Student: The target is a bacterial FCP1 homology domain-containing protein, and the site is a patch of loops and strands with a little helix.

Target sequence: MPVNNKILFILDLDHTLIYGSYAQKEPAEFLFQHNKYLKVYKRNLAEDLVRLCRNKGDIIVYTTALRGYAKTICKRLEINPTELLSRKHCKVKNGSHKKQMKQEWLEQYEKIIVIDDSPNVWLLENEKVDFLVPIEFRGEKEDMGLVKIIEQIEIL

Starting minibinder, 91 residues: GPSLLEVVKGSTAEEMREILKEDFGEDDFAPDPRTARDFFRDLFEMYKKGLLDKDQAKALKETFKEQKKKYEGKNKEVAELLEELIKEMDQ

Here is the predicted structure of the unmutated complex.
């Protein structure tokens, strides 16, 4: 199988690559408006990160957000994930949505990298899985939170 | 146009209740739960900075109580935040 050496990147959306806000300032780059008041902003280097991940392996998006919202974000960031998992795919535990590693991912990939500002939402620990945890994105124009993440991926 | 936060900041207490009641559709308002979390924190910051008069603060606390009930069955973390914010407003 020619894909056995690929890395699987599992990308979070909110507060990792984008920030949706009802509070308006002159923040990071505007991406789209979701409803009458909810504006969504792109994190600096988000598209660079996506491109880097695509060059080194496969991309899955796994988010606690609603499917339609997640699909729009993926379209605008040109992510094109092999799977998009949204809120309905999360396990509800103690009133909160949690993310789970699929057994088929563990079997198909030698290395899995999760990029998520909130690793606490994940239920499973596995030695194949590395977490790259950027600081939470809050829509700041000068955010540099993905710089270190990109540097770590570049050496893979 | 103005952000929802700016609209609320410029409203009377009665307008605040109407605006927040109308625009708080569950799924459309918070397609990610942390969007709601962050907005409730932004509203609380106005209170903490003394930017709300007595009637506006009362309306905000009533709104937090209503939203806490809504989120108790939907997102425990948002409901717990709102309980914390309400407690601070009582002090």
């Amino acid at each position: 199988m020619p894909v056995n050496n690929k890395i699987l990147f599992i990308l979070d959306l909110d507060h990792t690559l984008i920030y949706g806000s009802y509070a308006q300032k002159e923040p990071a780059e505007f991406l789209f408006q979701h409803n009458k008041y909810l504006k969504v902003y792109k994190r600096n280097l988000a598209e660079d990160l996506v491109r880097l991940c695509r060059n080194k392996g496969d991309i899955i998006v796994y988010t606690t957000a609603l499917r339609g919202y997640a699909k729009t974000i993926c379209k605008r960031l040109e992510i094109n994930p092999t799977e998009l998992l949204s809120r309905k795919h999360c396990k509800v535990k103690n009133g909160s949505h949690k993310k789970q590693m699929k057994q088929e991912w563990l079997e198909q990939y030698e290395k899995i990298i999760v990029i998520d500002d909130s690793p606490n939402v994940w239920l499973l620990e596995n030695e194949k899985v590395d977490f790259l945890v950027p600081i939470e994105f809050r829509g700041e124009k000068e955010d540099m939170g993905l710089v270190k993440i990109i540097e770590q991926i570049e050496i893979l | 146009g103005p952000s929802l936060l700016e609209v609320v900041k410029g409203s009377t207490a009665e307008e605040m209740r109407e605006i927040l009641k109308e625009d708080f559709g569950e799924d459309d308002f918070a397609p990610d739960p942390r969007t709601a979390r962050d907005f409730f924190r932004d509203l609380f910051e106005m209170y903490k900075k003394g930017l709300l008069d007595k009637d506006q603060a009362k309306a905000l606390k009533e709104t937090f109580k209503e939203q806490k009930k809504k989120y108790e069955g939907k997102n425990k973390e948002v409901a717990e935040l709102l309980e914390e914010l309400i407690k601070e407003m009582d002090q």

Tutor: Every structure and binding outcome here comes from computation, not experiment.

Student: True or false: with R41I, the binder no longer binds as well as the starting design.

Tutor: True, it is predicted to bind less well. Arg41, in binder helix 3, sits near the target's Arg138, while isoleucine makes no lasting contact. Separating like charges ought to help, so the contacts don't explain this. The start remains the incumbent, our best design so far.

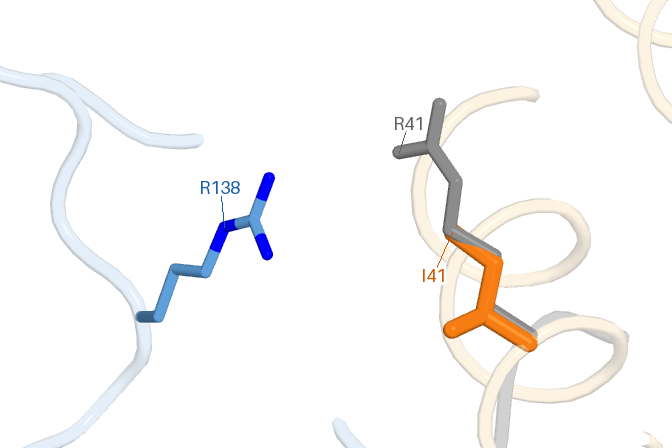
R41I near target Arg138, with the old side chain gray, the new one orange and target residues blue. These views use one predicted model apiece and draw its polar contacts as dashes; only those that persist from model to model count as bonds in the text.

Student: Does A30V make the binder less sticky?

Tutor: Yes, less sticky in the model. This loop residue grazes target Arg87 as alanine and Tyr22 as valine. Elsewhere, binder Phe24 gains packing on Tyr22, Thr35 trades target Leu38 for Gly20, and Lys76 stops packing against target Gly95. The branched side chain may shift the loop.

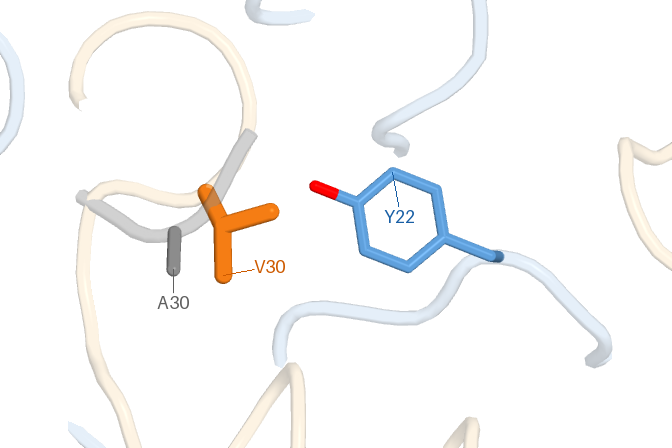
A30V with target Tyr22.

Student: How does L4I look for binding?

Tutor: Very poor; predicted binding deteriorates sharply. Either residue, in helix 1, rests against the target's Tyr22 and Tyr37, but isoleucine costs the backbone hydrogen bonds from binder positions 4 and 5 to Tyr22. Branching next to the backbone probably disturbs that pairing.

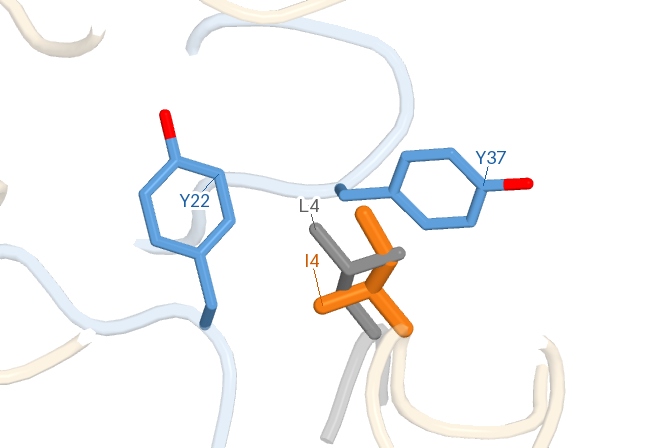
L4I with target Tyr22 and Tyr37.

Student: True or false: the K74H variant binds less well than the incumbent.

Tutor: True, by prediction. Both residues, in helix 4, only brush target Gly95 and His97. The cause may be indirect: despite new contacts elsewhere, binder Asp28 and Phe29 lose their hold on target Asn35 and Tyr22.

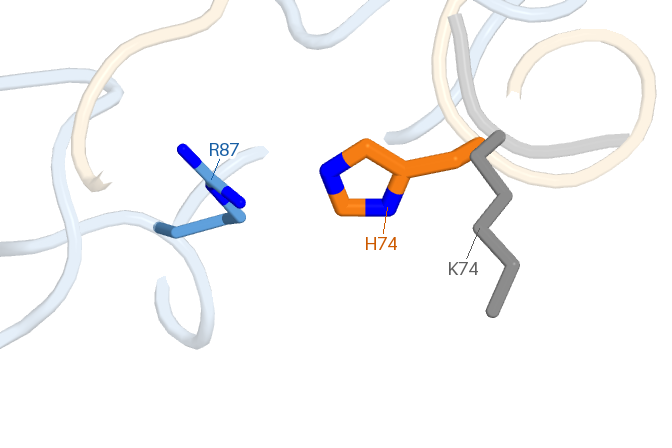
K74H with target Arg87.

Student: Is the binder less sticky with D28S?

Tutor: Yes, it is expected to be. Asp28, in the binder's loop, has a backbone hydrogen bond to target Asn35, whereas serine has no stable contact. Aspartate may help shape the loop, and a new backbone bond from binder Asn75 to target Gly95 apparently doesn't compensate.

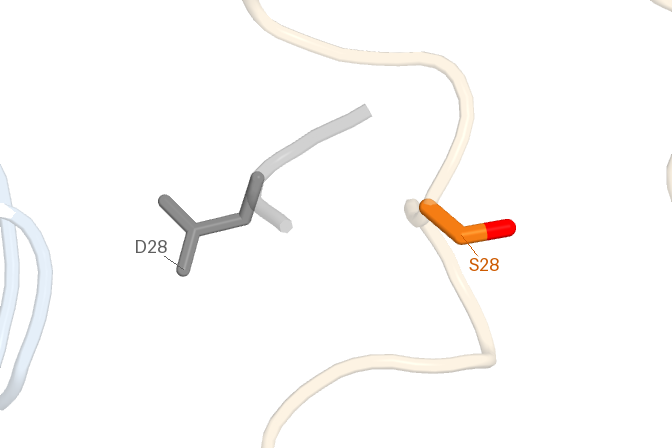
D28S, with the old binder overlaid on the new pose and no target residue close enough to draw.

Student: How does D23V look?

Tutor: Promising: predicted binding improves. Asp23, in helix 2, hardly reaches target Tyr37, while valine packs against it. A nonpolar side chain likely suits that aromatic ring better than a carboxylate, which prefers water. D23V is carried forward in the new incumbent.

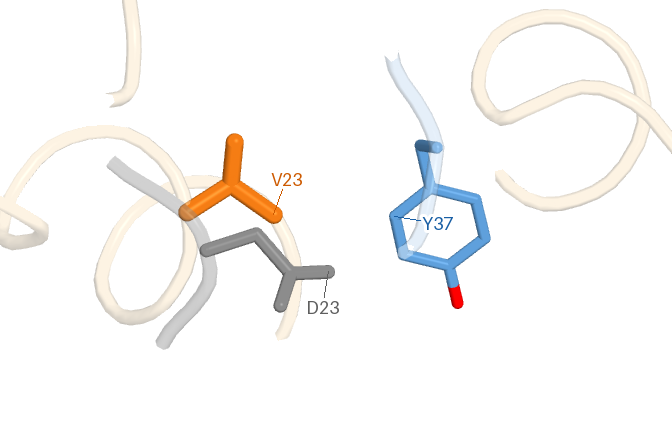
D23V with target Tyr37.

Student: True or false: adding L5A weakens binding.

Tutor: True, and the predicted drop is large. Leu5, in helix 1, lies against target Ala23 and pairs with the backbone of Tyr22; alanine does neither. Binder Glu22 picks up target Lys36 and Tyr37, but Asp28 loses its bond to Asn35. Leucine's bulk seems to seat this end of the helix.

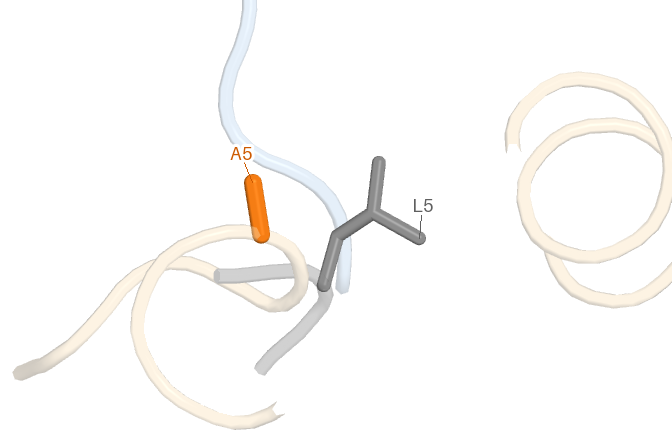
L5A, with the old binder overlaid on the new pose and no target residue within drawing range.

Student: With N75K, does the binder become less sticky?

Tutor: Yes, according to the model. This loop position goes from skimming target Gly95 to pairing with its backbone, and other contacts appear too. However, binder Leu5 and Phe29 lose their hydrogen bonds to target Tyr22, as does Asp28 to Asn35, which plausibly outweighs the gains.

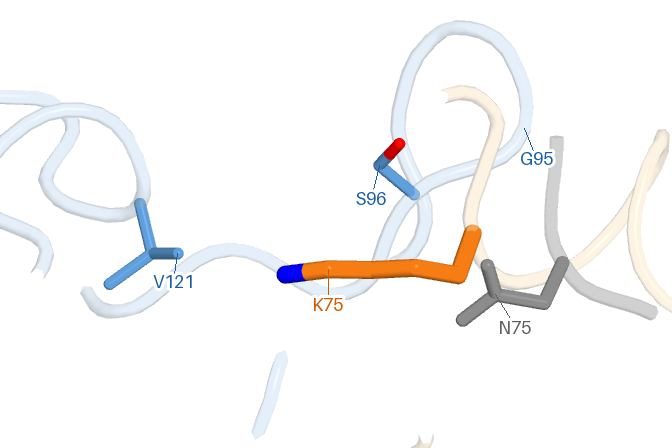
N75K with target Gly95, Ser96 and Val121.

Student: How does L4I look now that Val23 is present?

Tutor: Poor; computed binding deteriorates. Ile4 keeps target Tyr37 but no longer packs against Tyr22, and positions 4 and 5 again lose their backbone bonds to it. Binder Glu22 gains a salt bridge to target Lys36, yet leucine's shape appears to matter more.

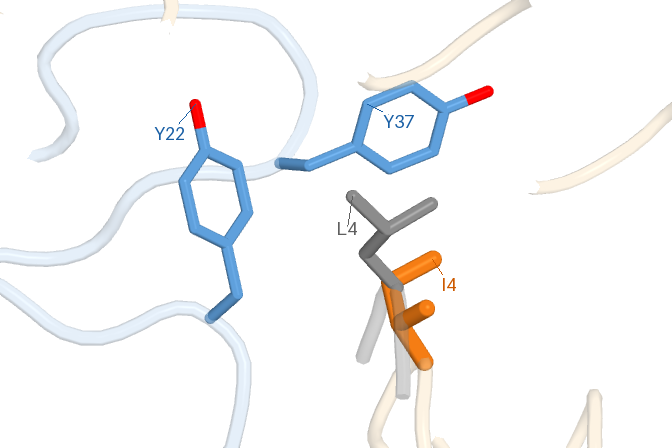
L4I in the Val23 binder, with target Tyr22 and Tyr37.

Student: True or false: with R34K, the binder no longer matches the incumbent.

Tutor: False; it is predicted to bind better. In helix 3, lysine keeps arginine's salt bridges to target Asp12 and Asp117, its hydrogen bond to the Asp14 backbone and its packing on His15. It adds packing on Asp14 and a hydrogen bond to Ser118, so its compact charged tip may fit this acidic pocket better. Binder Asp32 also gains a bond to the backbone of target Ala65, while binder Arg37 and Asp38 lose their bonds to target Glu136 and Tyr19. R34K joins D23V in the incumbent.

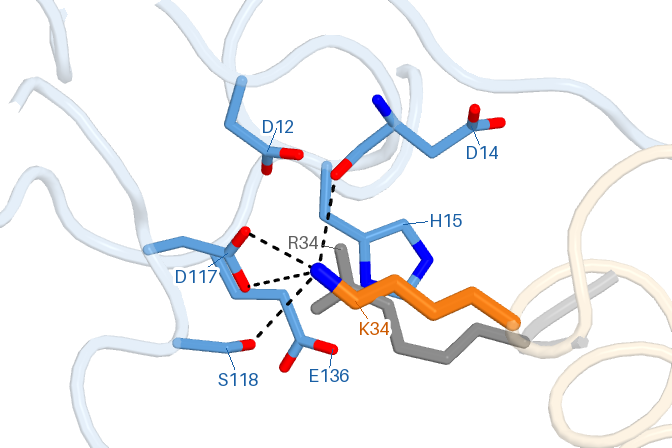
R34K with target Asp12, Asp14, His15, Asp117, Ser118 and Glu136.

Student: Is the F39W variant less sticky?

Tutor: Yes, far less in the prediction. Either ring, on helix 3, leans on target Tyr22, but with tryptophan binder Leu5 loses its backbone bond to Tyr22 and Pro31 leaves target His34. The larger ring may push its neighbors out of place.

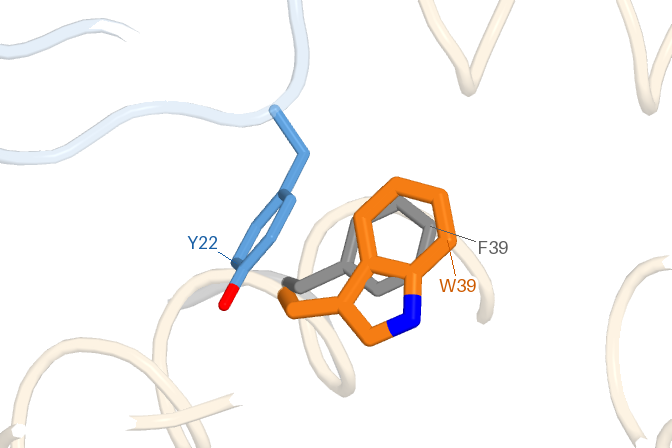
F39W with target Tyr22.

Student: How does K76A look for binding?

Tutor: Unremarkable, with predicted binding about unchanged. Like lysine, alanine at this helix 5 position touches target Gly95 and pairs with its backbone, which needs no long side chain. Binder Glu77 loses a hydrogen bond to target Ser96 at little apparent cost. The incumbent keeps Lys76.

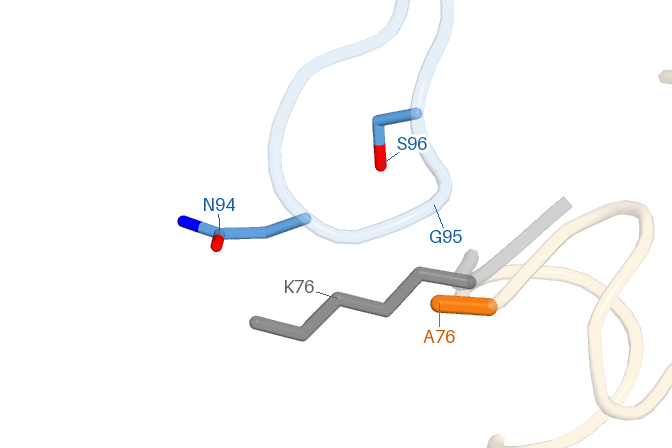
K76A with target Asn94, Gly95 and Ser96.

Student: True or false: I19E binds less well than the incumbent.

Tutor: True; it is predicted to be far worse. Ile19, in helix 2, has no persistent target contact, and the variant cannot be placed reliably on the target, so contacts offer no explanation. Perhaps a charge here disrupts the binder's own hydrophobic packing.

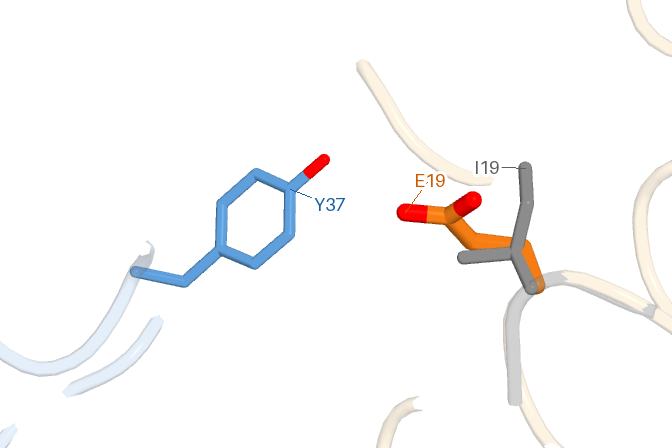
I19E, with the variant overlaid on the earlier design's pose and target Tyr37 drawn.

Student: Does K76I make the binder less sticky?

Tutor: No, about equally sticky in the model. Isoleucine preserves the packing and backbone bond with target Gly95, as alanine does, suggesting that this contact depends mainly on the backbone. The incumbent stays.

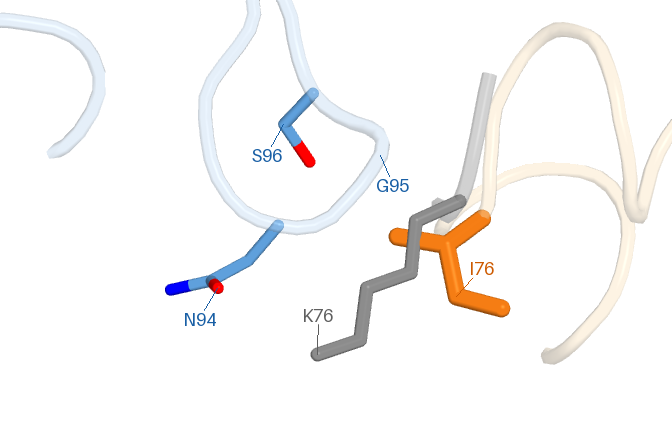
K76I with target Asn94, Gly95 and Ser96.

Student: How does A30G look?

Tutor: Very poor; expected binding falls steeply. Where alanine grazes target Arg87, glycine forms a backbone hydrogen bond to it, and binder Arg37 regains its salt bridge to target Glu136. But binder Leu5 and Phe29 lose their bonds to Tyr22, and Asp28 its bond to Asn35. Glycine may loosen a loop that valine crowds.

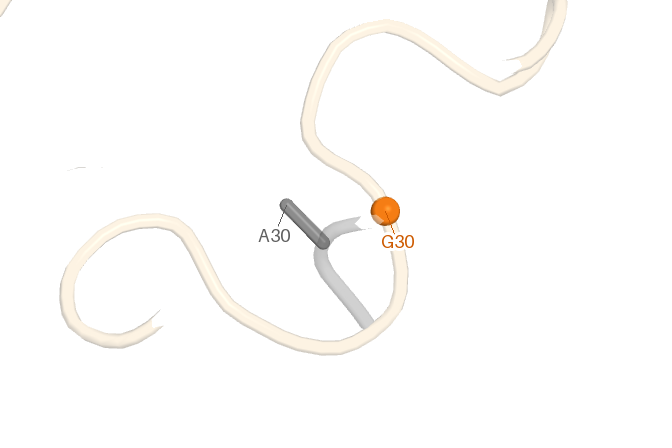
A30G, with no target residue near enough to draw.

Student: Which design is best overall?

Tutor: The one carrying D23V and R34K. It is predicted to bind far better than the start, and its interface is modelled with confidence.

Final sequence: GPSLLEVVKGSTAEEMREILKEVFGEDDFAPDPKTARDFFRDLFEMYKKGLLDKDQAKALKETFKEQKKKYEGKNKEVAELLEELIKEMDQ

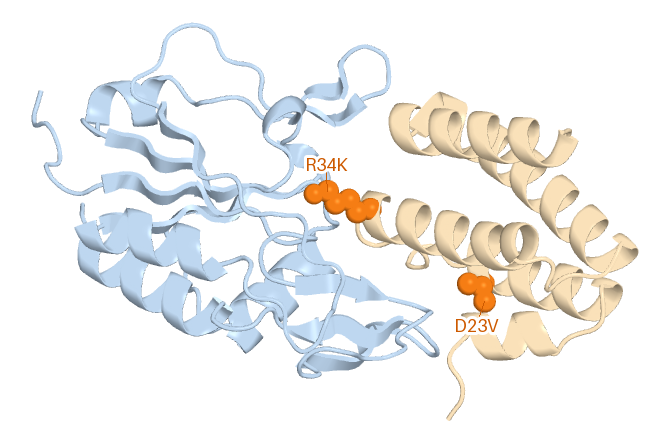
The final complex, with the target pale blue, the binder pale orange and the changed side chains, Val23 and Lys34, as orange spheres.

Student: So what does this target want from a binder?

Tutor: The predictions favor lysine at binder position 34, reaching target Asp12 and Asp117, and a nonpolar valine at 23 against target Tyr37. Around target Tyr22, they favor the binder's Leu4, Leu5 and Phe39 with the backbone pairing intact: every variant that loses the bond from position 5 to Tyr22 fares worse.

They also favor keeping Asp28 and Ala30 in the loop that sets binder Phe29 on Tyr22 and Pro31 against target His34, Leu38 and Tyr69. Position 76 accepts lysine, alanine or isoleucine. They disfavor isoleucine at 4, alanine at 5, tryptophan at 39 and glutamate at 19, as well as the edits tried at 41, 74 and 75, even though the original residues at those three positions make little direct contact.